# Reading an antibody interface with an ArsR/SmtB family transcription factor

The starting design is an antibody Fv set against a largely helical surface of an ArsR/SmtB family transcription factor from Micrococcales.

Target: MSTEVTARTSVLRALADPVRARVVEELAAGPQPAGELARRVGVSAPTMSKHLRTLLAAGLVVDARGEGDARLRVFRLDGGPVEEVRTWLDRVQAGWDEQLAAYRRHVELRTTTGADG

Starting design: VH: EVQLQESGPSLVKPSQTLSLTCSVTGDSIAINDWSWIRKFPGNKLEYMGYIFFTGEIDYHPSLKSRISITRDTSKNQYYLQLNSVTTEDTATYYCARDDEGYWGQGTSVTVSS VL: DIVLTQSPATLSVTPGDSVSLSCRASQSVGSYLHWYQQKSHESPRLLIKYTDELASGIPSRFSGSGSGTDFTLSINSVETEDFGMYFCQQDLRMPLTFGGGTKLEIK

This is the structural model for those sequences.
Amino acid sequence: MSTEVTARTSVLRALADPVRARVVEELAAGPQPAGELARRVGVSAPTMSKHLRTLLAAGLVVDARGEGDARLRVFRLDGGPVEEVRTWLDRVQAGWDEQLAAYRRHVELRTTTGADG
Amino acid sequence: EVQLQESGPSLVKPSQTLSLTCSVTGDSIAINDWSWIRKFPGNKLEYMGYIFFTGEIDYHPSLKSRISITRDTSKNQYYLQLNSVTTEDTATYYCARDDEGYWGQGTSVTVSS
Amino acid sequence: DIVLTQSPATLSVTPGDSVSLSCRASQSVGSYLHWYQQKSHESPRLLIKYTDELASGIPSRFSGSGSGTDFTLSINSVETEDFGMYFCQQDLRMPLTFGGGTKLEIK
């Protein structure tokens, strides 16, 4: 199993939790410290810390410095892992489109030539 | 193996500040979350405060005006200060790493004149 | 504050009995309910996290169930080392709270 498949699975698993999905949605609007995320999502600080660690481990979230206060740690989305999942889905879709196109050509060839393949 | 140990005075006079140290071995305090919890006579447990791995701190609302939790990552220690203590602060005090249930042995503190 | 009410306050059993301890929350805590054991002169020990996940090193005779506001810790075939205090704890909402405890004692 390739490293890309394993990384993709980790990202999908991390996103499958309702709290982590809400965190990703909140961070889509901009970086936030852990305490603010806990308040916005509506969970306790320890519960938010657990979910942030899972998102950090999956590479979906990275920590950074807060604007205007270098001592304030904030979290932001890393778009790379999401882009990798999206690209994989595009490849799957392209494969389906090619299979459909091949099927159409096969059907059209039989109907236009009268040959029984 | 993660170990936590509380240290500090066993007797504090009313109106003074209770200061406790948690010494951590087998783990880095900079990468985990840490808390202070106390157990009153009669077996009542109370979370006092929580420090995120980020350094952010969250305190129990009833203690917020007189509690301080800090850490020193170079010593791998974190600290509790509780100001203006009364006899109602008499308890066994524990430091803990919440996510896997690692607790110190506890230190008994009596507040009396 | 979310109040956790444990019942019964004391449970007297004979080794080998199977028992259930109750924890009820004043409002929903989802699955964010944990169970601790504390024996005399020891620190609390985590038994169950997130309602039903057995903590590391805890014997399989312990199990948890429930959701929302009603939770149960079960001990299948109580052993002599199981006697002591049991606390539930929630970490969904601040302030974090513990139940008042159930004392499991020998009959």

Binder residues are marked HC (heavy chain) or LC (light chain), and unmarked residues belong to the target. Numbering runs sequentially along each chain rather than following an antibody scheme.

HC CDR1 meets S49 and R53, while HC CDR2 spreads from A34 to F75. LC CDR3 follows G42 through T47, and light-chain tyrosines reach K50 and H51. All structures and binding outcomes here are computational estimates, not measurements. Each variant is compared with the template, the best design so far.

## 1. HC D33R and LC M94F

Q: HC D33 hydrogen-bonds to S49 and forms a salt bridge with R53, while LC M94 rests against S44. Do HC D33R and LC M94F improve binding?

A: No, predicted binding is far worse. The variant cannot be placed reliably. A positive charge facing R53 is a plausible cause, though the phenylalanine may contribute.

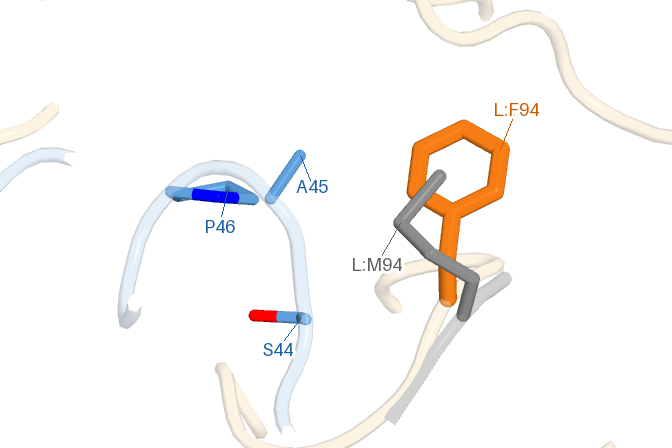
LC M94F near S44, A45 and P46, overlaid on the template's pose, with the old side chain gray, the new one orange and target residues blue. Dashes in these pictures mark polar contacts in a single prediction; the text counts only contacts that most of the models share.

## 2. HC Y50R and HC F53V

Q: HC Y50 lies against P46, and HC F53 against R53, L56 and F75. What is the outcome of HC Y50R with HC F53V?

A: Predicted binding is greatly impaired. No dependable pose emerges, but losing both rings probably removes useful nonpolar surface.

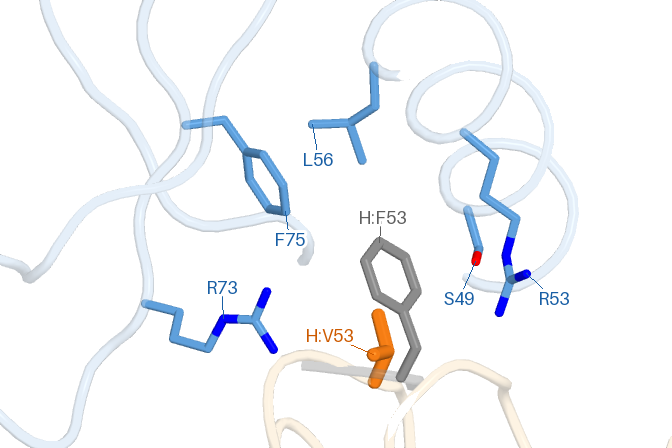
HC F53V near R53, L56 and F75, overlaid on the template's pose.

## 3. HC D33N and LC L96F

Q: Imagine HC D33N at the link to S49 and R53, plus LC L96F at the leucine touching P46. How would affinity compare?

A: Expected affinity is much lower, and the pose is uncertain. Asparagine cannot form a salt bridge, and phenylalanine may crowd P46.

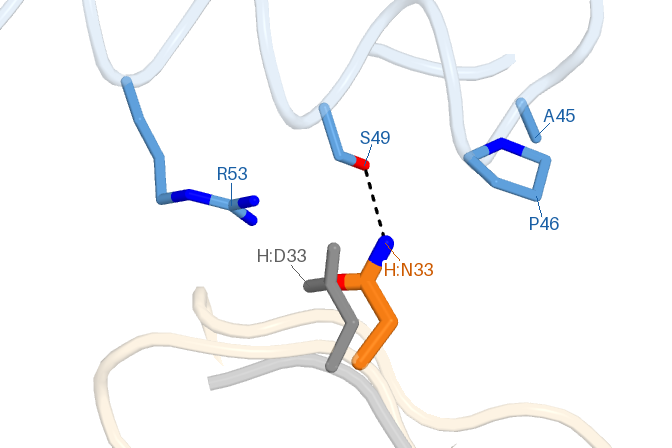
HC D33N near P46, S49 and R53.

## 4. HC D33N and HC F53I

Q: Does binding rise when HC D33N, facing S49 and R53, accompanies HC F53I, at the ring touching R53, L56 and F75?

A: No, modelled binding falls steeply, again without a trustworthy pose. Both replacements alter the surroundings of R53, so either could be responsible.

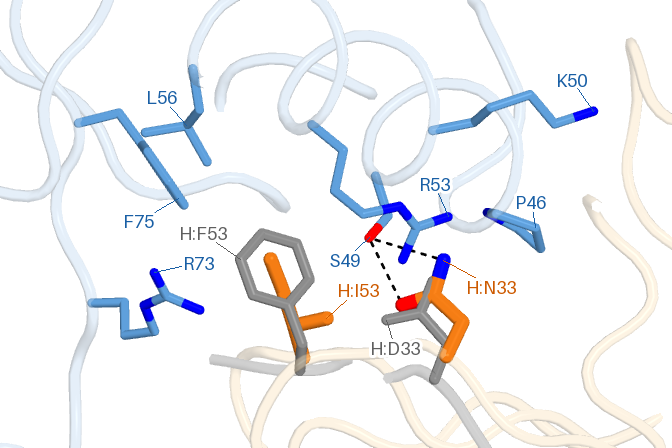
HC F53I and HC D33N near S49, R53, L56 and F75.

## 5. HC F53L and LC Y32P

Q: HC F53 covers R53, L56 and F75, while LC Y32 touches T47 and hydrogen-bonds to H51. What follows from HC F53L with LC Y32P?

A: Predicted binding is severely impaired, with no reliable placement. Leucine lacks the ring's flat face, and proline lacks the hydroxyl and may distort its loop.

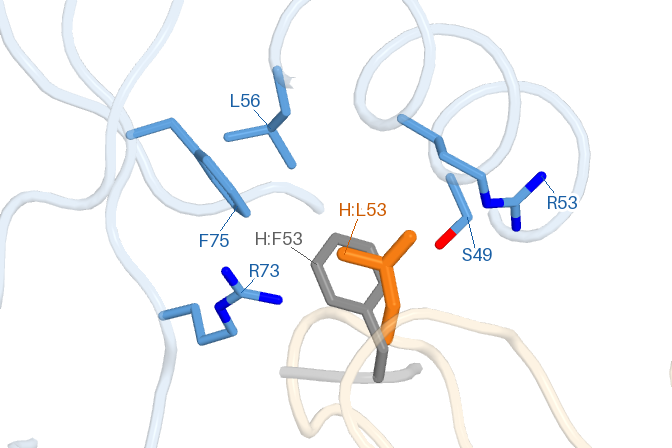
HC F53L near R53, L56 and F75.

## 6. HC E56D and LC D91E

Q: HC E56 hydrogen-bonds to the G35 backbone, and the LC D91 backbone to S44 and T47. How would affinity compare with HC E56D and LC D91E?

A: Predicted affinity is higher, and this becomes the template. LC E91 keeps its backbone bonds and adds a salt bridge with K50, probably through its longer reach. That may outweigh HC D56 having no steady contact and LC Y32 losing its bond to H51.

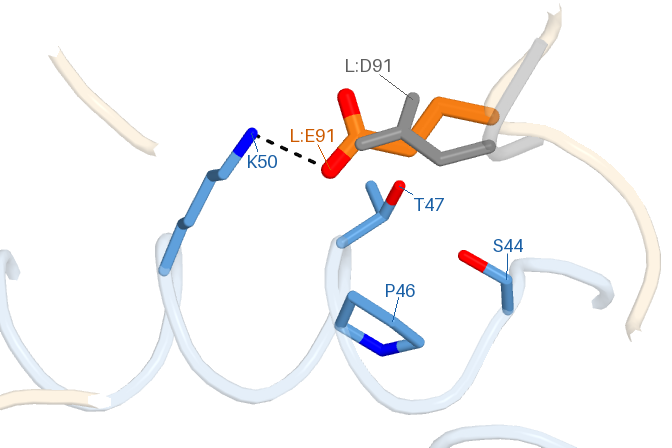
LC D91E near S44, T47 and K50.

## 7. HC G101P, LC L92Y and LC M94N

Q: HC G101 has no steady contact, LC L92 bonds backbone to backbone with S44, and LC M94 touches S44 and P46. Do HC G101P, LC L92Y and LC M94N help?

A: No, computed binding is worse. LC Y92 keeps the backbone bond and LC N94 gains one to A45, while HC N32 loses its bond to R53. These mixed changes identify no culprit.

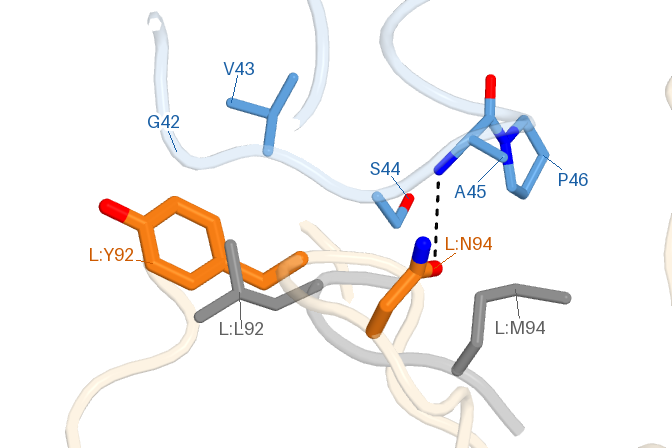
LC M94N and LC L92Y near V43, S44, A45 and P46.

## 8. HC I31A, HC D33E and HC T54A

Q: HC I31 grazes R53, HC D33 holds S49 and R53, and HC T54 meets R73 and F75. What results from HC I31A, HC D33E and HC T54A?

A: Predicted binding is greatly impaired. All these contacts survive, so they explain little. The longer glutamate may fit awkwardly despite keeping its salt bridge.

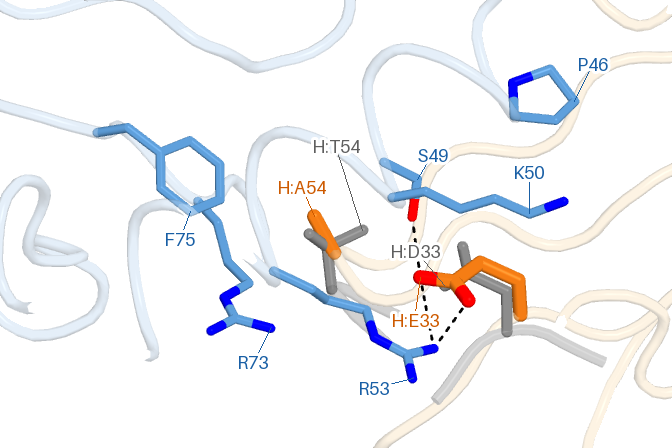
HC D33E and HC T54A near S49, R53, R73 and F75.

## 9. HC I31V, HC D33E and HC F53I

Q: HC I31 brushes R53, HC D33 bonds to S49 and R53, and HC F53 spans S49, R53, L56, R73 and F75. How would HC I31V, HC D33E and HC F53I affect affinity?

A: Expected affinity is much lower. HC E33 keeps its bonds and HC D98 gains a salt bridge with K50, but HC I53 no longer reaches L56, R73 or F75. That lost coverage probably contributes.

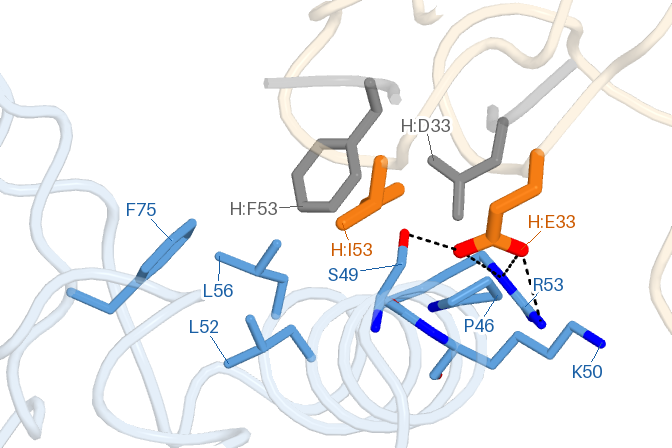
HC F53I and HC D33E near S49, R53, L56 and F75.

## 10. LC E91D and LC L92A

Q: LC E91 pairs with K50, and both it and LC L92 bond to S44 through their backbones. Do LC E91D and LC L92A strengthen binding?

A: No, predicted binding goes down. These backbone bonds remain, but the K50 bridge disappears, as does the LC R93 bond to G42. This supports a role for glutamate's length without isolating it.

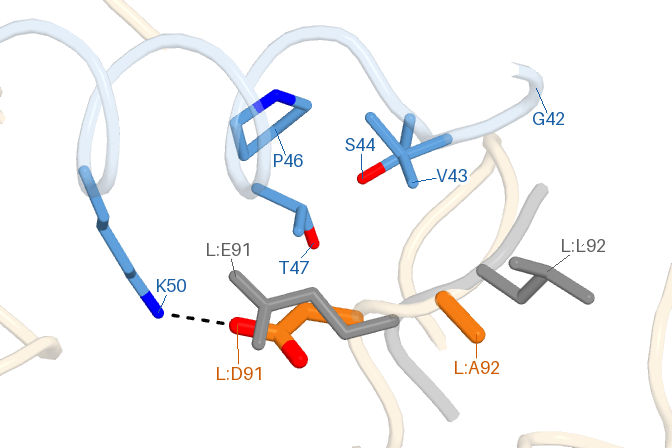
LC E91D and LC L92A near G42, S44 and K50.

## 11. HC N32D and LC M94H

Q: HC N32 hydrogen-bonds to R53, and LC M94 lies against S44 and P46. What is the effect of HC N32D with LC M94H?

A: Modelled binding is impaired. HC D32 forms a salt bridge with R53, while LC H94 only skims S44. A second acid may add little where HC D33 already pairs with the arginine.

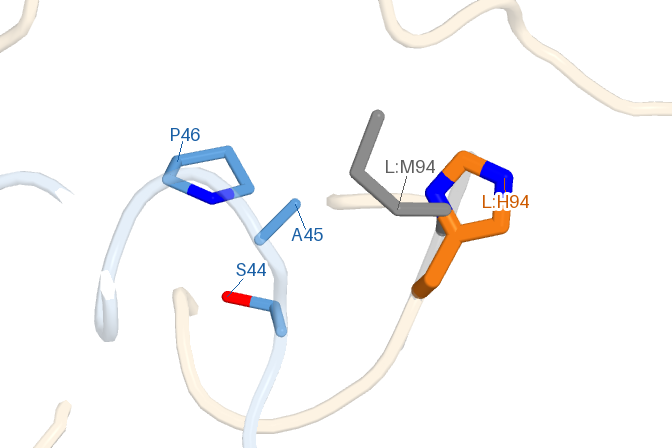
LC M94H near S44, A45 and P46.

## 12. LC L92S, LC R93N and LC L96V

Q: LC L92 and LC R93 bond to the S44 and G42 backbones respectively, and LC L96 touches P46. How would affinity compare with LC L92S, LC R93N and LC L96V?

A: Predicted affinity is roughly unchanged, and the template stays. The pose shifts and the G42 bond goes, but the S44 bond and P46 contact persist. New HC Y50 contacts with A45 and S49 may compensate.

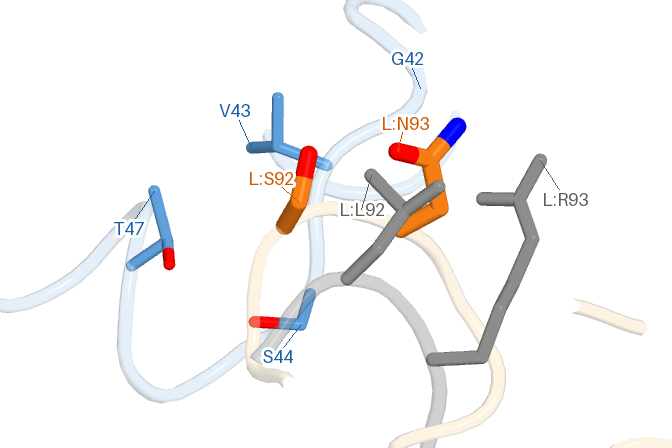
LC L92S and LC R93N near G42, V43 and S44.

## 13. HC D58E and LC M94N

Q: HC D58 has no steady contact, while LC M94 touches S44 and P46. Do HC D58E and LC M94N improve binding?

A: Yes, computed binding goes up, and both carry forward. HC E58 reaches S44 and A45 and hydrogen-bonds to the A45 backbone, while LC N94 just brushes S44. Glutamate's reach is the likelier benefit, though the smaller asparagine may make room for it.

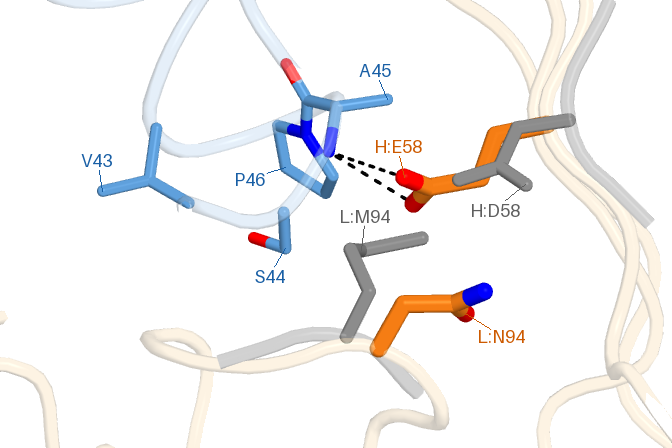
HC D58E and LC M94N near S44, A45 and P46, with the old binder overlaid on the new pose.

## 14. HC T54S, LC R93K and LC L96V

Q: HC T54 meets R73 and F75, LC R93 bonds to the G42 backbone, and LC L96 touches P46. What comes of HC T54S, LC R93K and LC L96V?

A: Predicted binding is improved, giving a new template. Each replacement keeps its contacts, and HC F52 adds one with G35. Slimmer side chains may let the loops settle closer, but no single replacement can take credit.

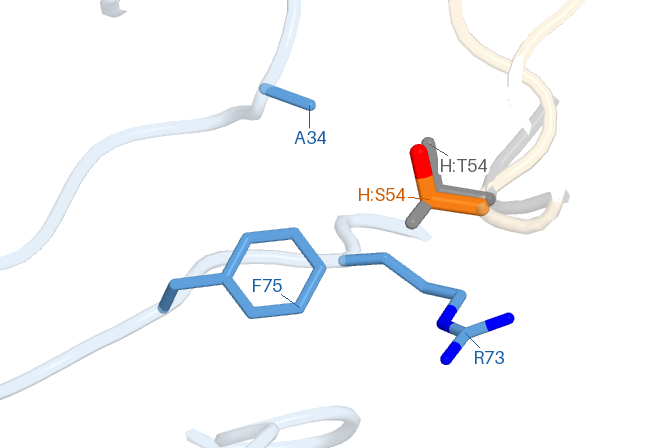
HC T54S near A34, R73 and F75.

## 15. HC F52Y, HC D56Y and LC N94A

Q: HC F52 sits among A34, G35, A45, M48 and S49. HC D56 now touches A34 and bonds to G35, and LC N94 grazes S44. How would HC F52Y, HC D56Y and LC N94A change affinity?

A: Expected affinity is much lower. HC Y52 gains a bond to the A45 backbone and LC A94 rests against S44, but HC Y56 loses the G35 bond and A34 contact. The added bulk may suit this snug site poorly.

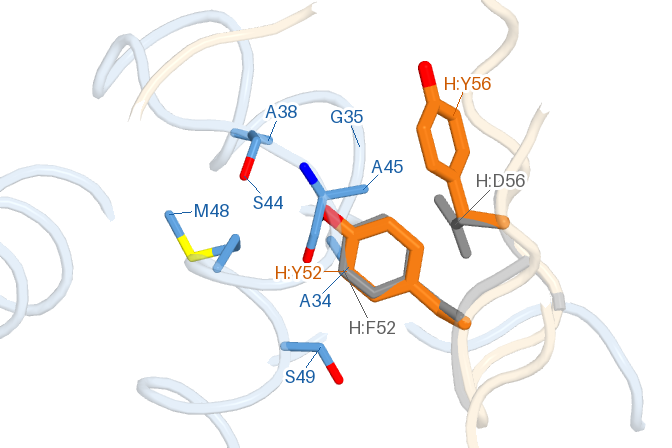
HC F52Y and HC D56Y near A34, G35, A45 and M48.

## 16. HC F52N and HC S54M

Q: HC F52 fills the site between A34 and M48, and HC S54 touches R73 and F75. Do HC F52N and HC S54M make binding better?

A: No, predicted binding is far worse. HC N52 merely grazes S49, probably leaving the site underfilled. HC M54 keeps its partners, but HC F53 loses F75 and HC D56 loses its G35 bond.

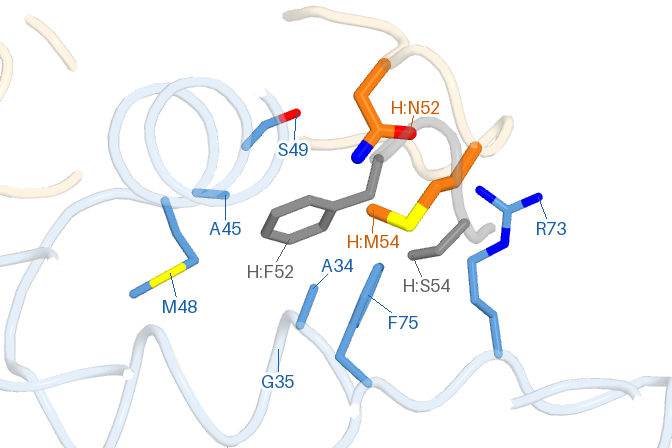
HC F52N and HC S54M near A34, M48, S49, R73 and F75.

## What this target favors

The best design is variant 14, predicted to bind far better than the start. It carries HC T54S, E56D and D58E, with LC D91E, R93K, M94N and L96V.

Final design: VH: EVQLQESGPSLVKPSQTLSLTCSVTGDSIAINDWSWIRKFPGNKLEYMGYIFFSGDIEYHPSLKSRISITRDTSKNQYYLQLNSVTTEDTATYYCARDDEGYWGQGTSVTVSS VL: DIVLTQSPATLSVTPGDSVSLSCRASQSVGSYLHWYQQKSHESPRLLIKYTDELASGIPSRFSGSGSGTDFTLSINSVETEDFGMYFCQQELKNPVTFGGGTKLEIK

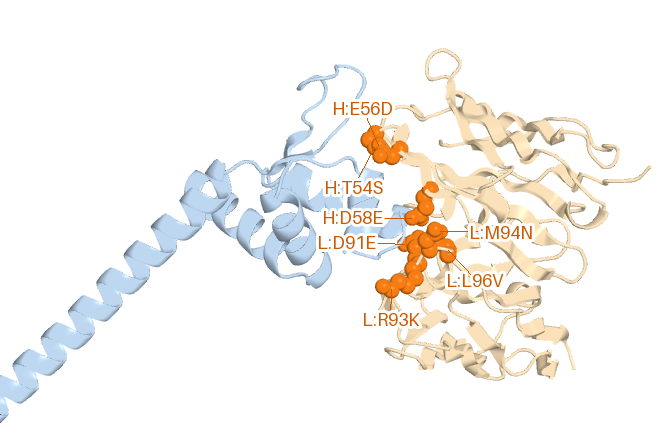
The final complex, with the target pale blue, the binder pale orange and side chains that differ from the start as orange spheres.

Because replacements always come in groups, preferences at single positions are inferences. The predictions favor an aromatic core: HC Y50 over P46, HC F52 between A34 and M48, and HC F53 against R53, L56 and F75. Beside it, they favor the short acid HC D33 for S49 and R53, a small HC S54, HC D56 at G35, and HC E58 reaching the A45 backbone.

On the light chain, they favor backbone bonds from LC E91 and LC L92 to S44, LC K93 at G42, and a compact LC V96 against P46. Glutamate looks preferable at LC 91, although its K50 bridge is not evident in the final model. LC Y32 and LC Y50 cover H51 and K50.

The predictions argue against changing the charge or length of HC D33, replacing the core rings, or adding bulk at HC 54 and HC 56. An extra salt bridge or hydrogen bond does not by itself ensure better predicted binding.